# Shaping a minibinder for Cas2

How does a small protein grip a surface where a β-strand runs beside a helix? Exposed backbone needs hydrogen-bond partners, nonpolar side chains need cover, and nearby charges need water or a counterpart. This site on the bacterial CRISPR-associated endoribonuclease Cas2 poses all three problems to an 81-residue minibinder. Every structure and binding outcome here is computed, not measured.

Target: MSMTVVVTRNVSARVRGFLASAMLEVAPGVYTAPRISPAVRERVWAVLSDWFPNEDEASIVMVYQQRDLAGGQAVLTLGSPPIDFVEVDGLVLARRNPSCTER

Starting binder: SMIIRMTKLSPNRLLVEAEAPASATLKANVDKDGKVTITAILGGEAISLPFGRLPNYRLIKRSSSKEDGRRRLTLIFEKVQ

The two are predicted to dock like this:
Amino acid sequence: MSMTVVVTRNVSARVRGFLASAMLEVAPGVYTAPRISPAVRERVWAVLSDWFPNEDEASIVMVYQQRDLAGGQAVLTLGSPPIDFVEVDGLVLARRNPSCTER
Amino acid sequence: SMIIRMTKLSPNRLLVEAEAPASATLKANVDKDGKVTITAILGGEAISLPFGRLPNYRLIKRSSSKEDGRRRLTLIFEKVQ
């Protein structure tokens, strides 16, 4: 059992209601589950991925511990977050893309 | 770490990208119910991540590349009409 975090932006009430049924919303759009089984986590992600094509400009990021992976975590995303994720020495870090149109 | 991202390419197409170290082999399996599993094989160990379900899509393109010491697997799904 390990901590799982889901961070959402611009998701529908349907998605928010679903996540609240399985996880604790600790801030607007931020859901946690300190002891969620891999099977339940996979089921949660399967529902989100099934619904995601019908969401409008939504983004969803799931982060959880995976000891078998370098850095000890997995990062799964739906949509295009404004921040790129990079891996450095086994850690997944957030980085702004320097070639982006941001000025 | 393994990074998996899904984005919308168009109203009818989805892009799934997986990245891992260049020494890894990346595989994808999509079953008849649309369940997508990404598997990384690194140092003789295989780690499979059930990524999600896309029951209304079919896989139309699969490609693999290696750049800057990273292995990338790219999948394109198209909505079933």
């Amino acid at each position: 059992m390990s901590m799982t975090v889901v961070v959402t932006r611009n998701v529908s009430a349907r998605v928010r209601g679903f996540l609240a049924s399985a996880m604790l919303e600790v801030a607007p759009g931020v859901y946690t589950a300190p002891r969620i089984s891999p099977a339940v986590r996979e089921r949660v992600w399967a529902v989100l991925s099934d619904w995601f094509p019908n969401e409008d400009e939504a983004s969803i990021v799931m982060v959880y511990q995976q000891r078998d992976l370098a850095g000890g975590q997995a990062v799964l995303t739906l949509g295009s977050p404004p921040i790129d994720f990079v891996e450095v020495d086994g850690l997944v870090l957030a980085r702004r893309n320097p070639s982006c149109t941001e000025r | 770490s393994m990074i998996i991202r899904m984005t919308k390419l168009s109203p009818n197409r989805l892009l799934v990208e997986a990245e891992a170290p260049a020494s890894a082999t990346l595989k994808a399996n999509v079953d008849k119910d649309g369940k997508v599993t990404i598997t990384a094989i690194l140092g003789g160990e295989a780690i499979s991540l059930p990524f999600g379900r896309l029951p209304n899509y079919r896989l139309i393109k699969r490609s693999s590349s290696k750049e800057d010491g990273r292995r990338r697997l790219t999948l394109i799904f198209e909505k079933v009409q």

Substitutions are always in the binder, and each mutant is compared with the baseline, the best design so far.

## 1. I4Y/L14P/L54Q

Q: Binder Ile4 pairs with the target strand and touches its Leu76, Leu14 meets target Pro53, and Leu54 grazes target Ser49. With I4Y/L14P/L54Q, would the complex be more or less stable?

A: Less stable, by prediction, and the binder cannot be placed reliably. Proline may disrupt its strand, or tyrosine may crowd the interface.

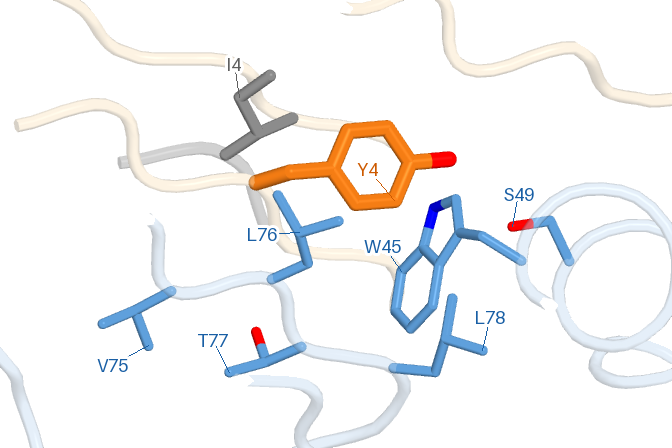
I4Y near target Val75, Leu76 and Thr77, with the old side chain gray, the new orange and target residues blue. Dashes in these pictures mark polar contacts in a single prediction; the discussion ignores those that don't recur across predictions.

## 2. I3W/K8F/F51Y

Q: Binder Ile3 grazes target Val75 and Phe85. Lys8 lies against target Phe52 and Pro53, hydrogen-bonding to nearby backbone, while Phe51 meets target Trp45. Any binding benefit from I3W/K8F/F51Y?

A: None. It is a large predicted liability, with no trustworthy binding geometry. Added bulk or the loss of lysine's hydrogen bonds could be responsible.

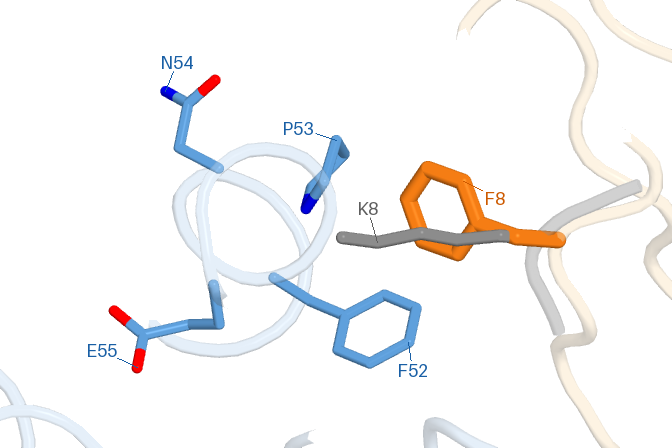
K8F, laid onto the earlier design's pose, beside target Phe52, Pro53 and Glu55.

## 3. R5N/A24Y

Q: Binder Arg5 skims target Thr77 and Phe85, and loop residue Ala24 has no steady partner. Does R5N/A24Y give better affinity than the baseline?

A: Yes, far better predicted affinity, and this becomes the baseline. Asn5 hydrogen-bonds to target Thr77, while Tyr24 rests on target Ala70 and bonds to its backbone. Together they probably outweigh binder Ser1's lost bond to target Gln73.

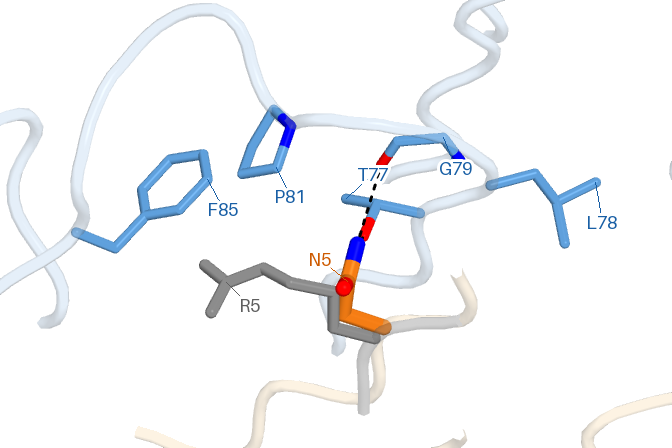
R5N beside target Thr77, Gly79 and Phe85.

## 4. M2Y/N5Y

Q: In the binder's first strand, Met2 covers target Leu69 and Asn5 bonds to target Thr77. Would M2Y/N5Y make a stronger or weaker binder?

A: Much weaker, as modelled, with no dependable placement. Two large rings may not fit along the paired strand.

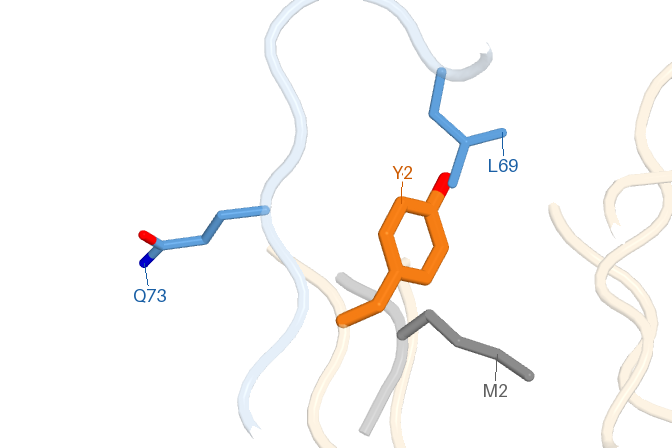
M2Y beside target Leu69 and Gln73.

## 5. N12D/A20V/I47V

Q: Binder Ile47 touches target Gln66, Asp68 and Leu69, whereas Asn12 and Ala20 lack steady contacts. If the baseline acquires N12D/A20V/I47V, which way does binding move?

A: Probably nowhere; the prediction is flat and the baseline stays. Val47 keeps the same partners, suggesting the smaller branched side chain suffices, and binder Ser1 gains contact with target Gln73.

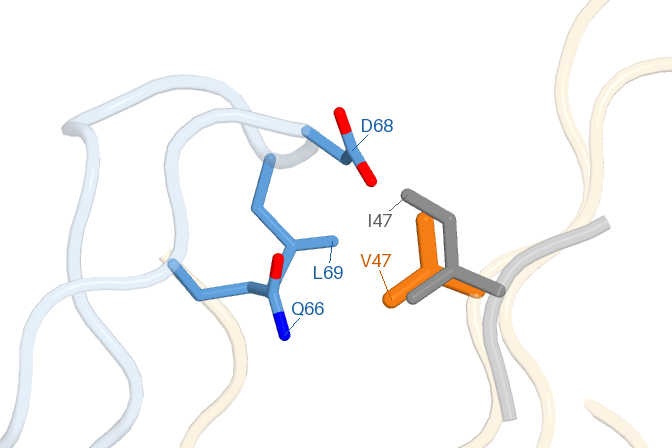
I47V beside target Gln66, Asp68 and Leu69.

## 6. M6G/F51S

Q: Binder Met6 nestles among target Ser49, Phe52 and Leu78, and Phe51 covers target Trp45 and Leu76. Would M6G/F51S leave the complex more or less stable?

A: Less stable, in the model. Both positions keep their backbone hydrogen bonds but lose their packing, and binder Asn5 stops resting against target Thr77. Backbone bonding apparently needs nonpolar burial alongside it.

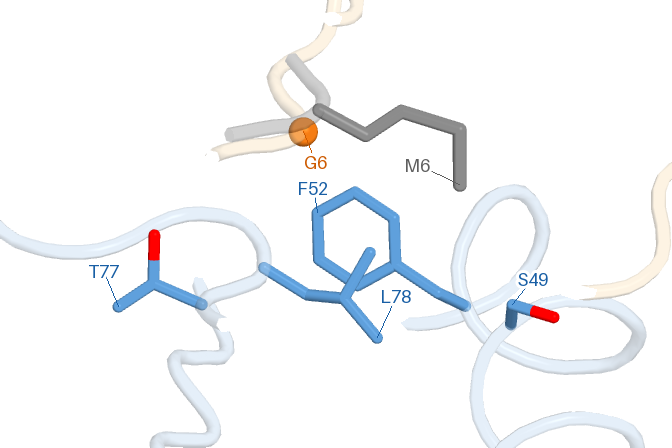
M6G among target Ser49, Phe52, Thr77 and Leu78.

## 7. T7N/L49I

Q: Binder strand residues Thr7 and Leu49 touch target Gly79 and Leu69, respectively. Any binding benefit from T7N/L49I?

A: Yes, a predicted benefit, and both carry forward. Asn7 stays against target Gly79, while Ile49 now meets target Gln66. Isoleucine's preference for strands may help, but neither substitution is tested alone.

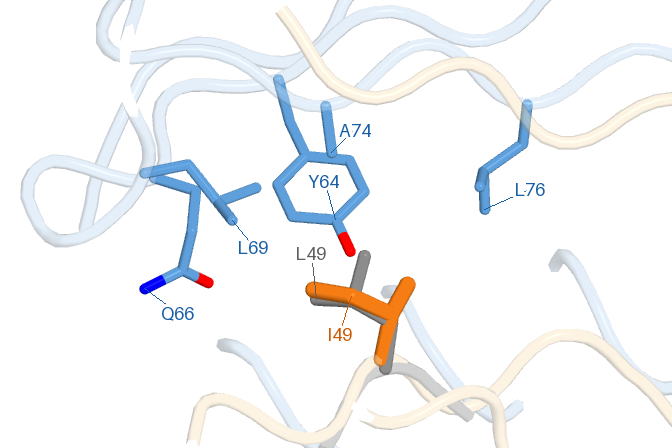
L49I near target Tyr64, Gln66 and Leu69.

## 8. M2A/I47Q

Q: Binder Met2 and Ile47 share target Leu69, with Ile47 also reaching target Gln66 and Asp68. Does M2A/I47Q improve affinity?

A: No, predicted affinity is poorer. Ala2 keeps its backbone bond to target Val75 but loses Leu69, and Gln47 loses target Gln66. Thinner nonpolar cover over this target loop is a likely cause.

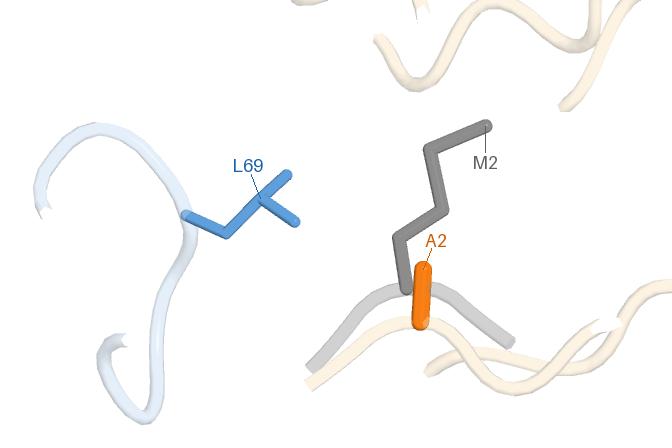
M2A beside target Leu69.

## 9. E19V/I47V/S64A

Q: Binder Ile47 sits against that same loop, while strand residues Glu19 and Ser64 have no lasting target contact. Would you call the E19V/I47V/S64A mutant stronger or weaker?

A: Neither; computed binding is comparable, so the baseline stands. Val47 retains its partners, although binder Met2 slips off target Leu69.

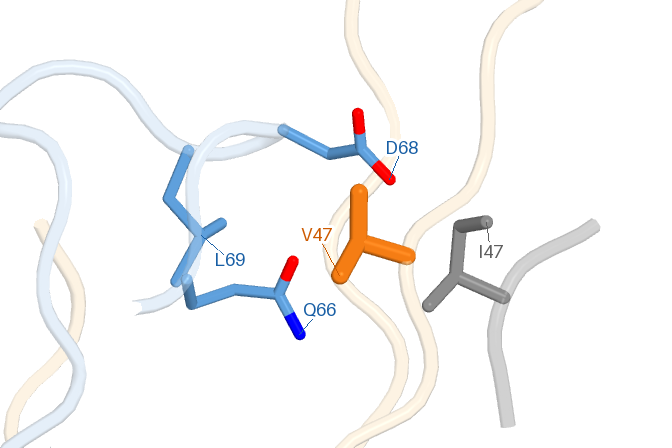
I47V with target Gln66, Asp68 and Leu69.

## 10. V36I/I47V/S48D

Q: Of binder strand residues Val36, Ile47 and Ser48, only Ile47 steadily touches the target. Which way would V36I/I47V/S48D move binding?

A: Upward, the prediction says, and all three join the baseline. Val47 keeps target Gln66, Asp68 and Leu69, and the other two gain no partners. The contacts do not explain this improvement.

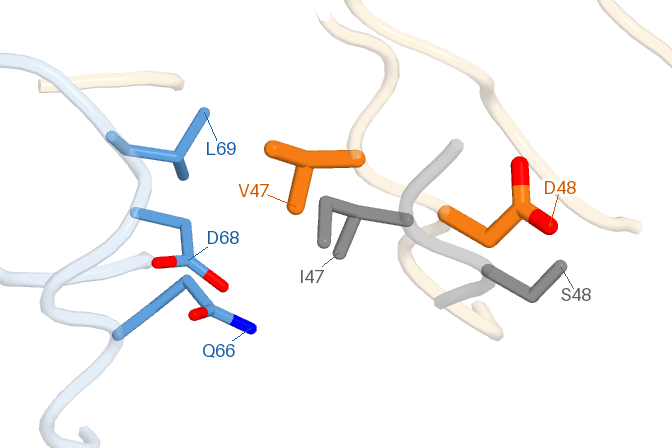
I47V/S48D near target Gln66, Asp68 and Leu69.

## 11. L15R/Y57W

Q: Binder Tyr57 leans on target Pro53, and Leu15 has no regular partner. Would L15R/Y57W make the complex more or less stable?

A: About equally stable by prediction, so neither is kept. Trp57 still meets target Pro53, suggesting either ring serves. The binder's backbone gains a hydrogen bond from Ser1 to target Glu87 and loses one between Ile4 and target Thr77.

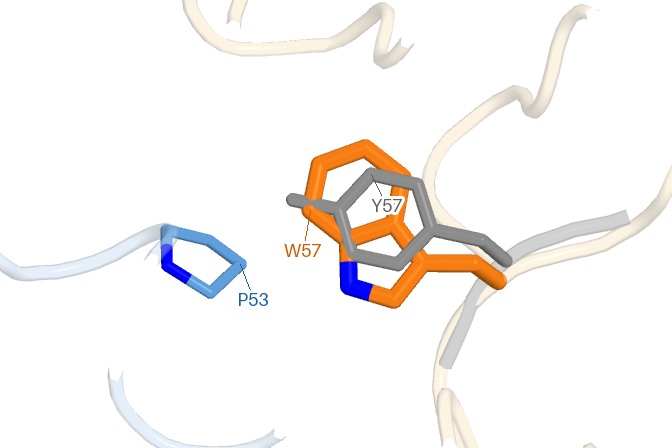
Y57W beside target Pro53.

## 12. L15R/E45K

Q: Binder strand residues Leu15 and Glu45 make no persistent target contact. Any binding benefit from L15R/E45K?

A: No predicted benefit, no harm, and no change of baseline. Lys45 forms a salt bridge with target Asp68, while binder Ile4 again loses a bond to target Thr77. These may cancel, or water may blunt the new attraction.

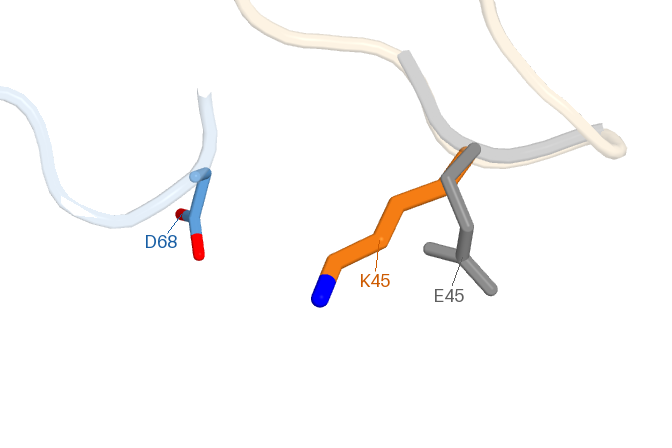
E45K beside target Asp68.

## 13. P11K/N56K

Q: Binder loop residues Pro11 and Asn56 lack steady target partners. Does P11K/N56K give better affinity?

A: No, predicted affinity is about equal, and the baseline holds. Neither lysine engages the target, which probably explains why.

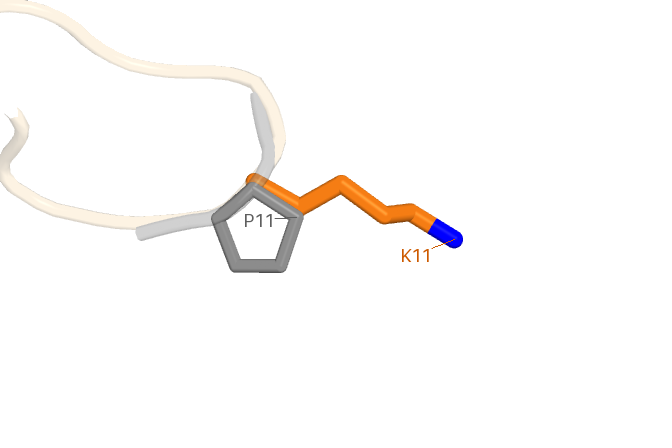
P11K, with no target residue close enough to draw.

## 14. S1L/Y24L

Q: Binder Ser1 brushes target Ala70, Gln73 and Val92. Tyr24 covers target Leu69 and Ala70, bonding to the latter's backbone. Would S1L/Y24L give a stronger or weaker binder?

A: Weaker, as computed. Leu1 settles against target Gln73, but Leu24 loses contact, and binder Ile4 drops a bond to target Thr77. Position 24 probably misses tyrosine's reach and hydroxyl.

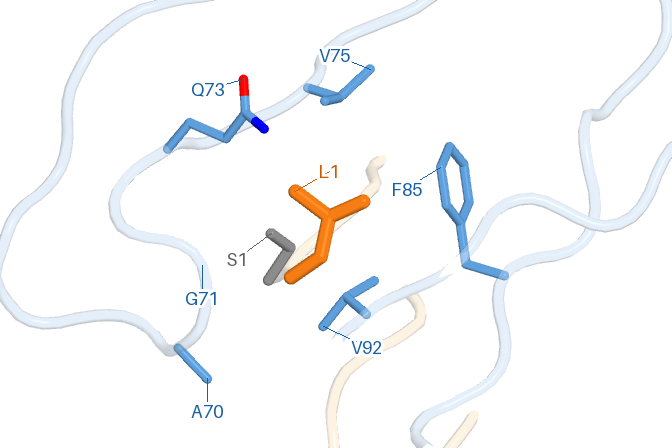
S1L near target Ala70, Gln73 and Val92.

## 15. N5T/Y24I/R53F

Q: Binder Asn5 hydrogen-bonds to target Thr77 and Gly79, Tyr24 to target Ala70, and Arg53's backbone to target Ser49. Where would N5T/Y24I/R53F move binding?

A: Sharply downward, by prediction. Thr5 touches target Thr77 without asparagine's bonds, and Ile24 disengages. Binder Ile4 also loses a bond to target Thr77, and Met6 leaves target Ser49. Phe53 adds contact with target Ala46 and Asp50, apparently too little to compensate.

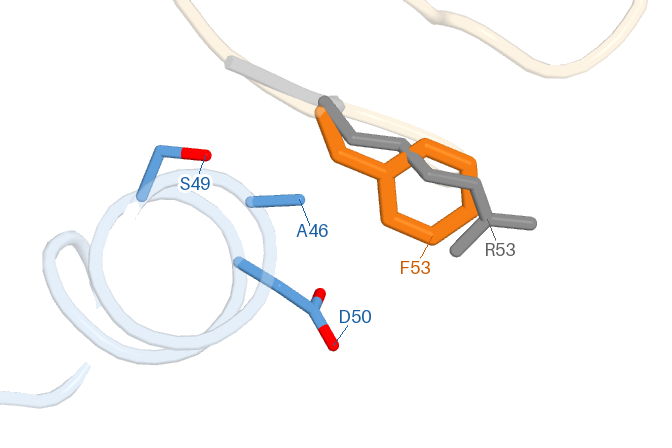
R53F beside target Ala46, Ser49 and Asp50.

## 16. M6N/N7E/F51H

Q: Binder Met6 and Phe51 cover target Phe52, Leu78, Trp45 and Leu76, and Asn7 now hydrogen-bonds to target Ser80. With M6N/N7E/F51H, would the complex be more or less stable?

A: Far less stable in the prediction, with no reliable arrangement to inspect. More polar side chains plausibly suit these nonpolar patches poorly, though the new charge at position 7 may contribute.

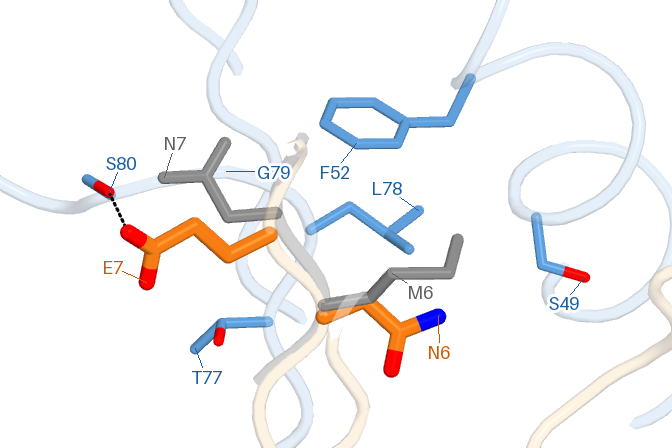
M6N/N7E near target Phe52, Leu78, Gly79 and Ser80.

## What Cas2 asks of a binder

The best design is mutant 10, which carries R5N/T7N/A24Y/V36I/I47V/S48D/L49I. Its interface is confidently modelled, and its predicted binding is far better than the starting design's.

Final binder: SMIINMNKLSPNRLLVEAEAPASYTLKANVDKDGKITITAILGGEAVDIPFGRLPNYRLIKRSSSKEDGRRRLTLIFEKVQ

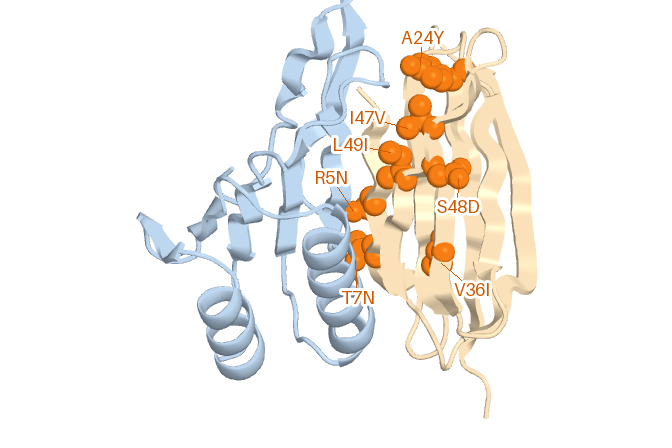
The final complex, with the target pale blue, the binder pale orange and side chains that differ from the start as orange spheres.

The predictions favor a binder strand whose positions 2, 4 and 6 pair with the backbone of target Val75, Thr77 and Gly79. Nonpolar side chains support that pairing: binder Met2 on target Leu69, Ile4 on target Leu76, Met6 against target Phe52 and Leu78, and Phe51 over target Trp45.

Around this core, they favor short hydrogen-bonding asparagines at binder positions 5 and 7, a tyrosine at 24 reaching target Ala70, and branched nonpolar residues at 47 and 49. Binder Lys8, Leu14 and an aromatic ring at 57 surround target Pro53.

They disfavor shrinking the nonpolar anchors at 2, 6 and 51, making 6 and 51 polar, loading the first strand with aromatic rings, and replacing Tyr24 with an aliphatic residue. Extra peripheral positive charge brings no evident gain. Because every mutant combines substitutions, each single-position preference remains an inference.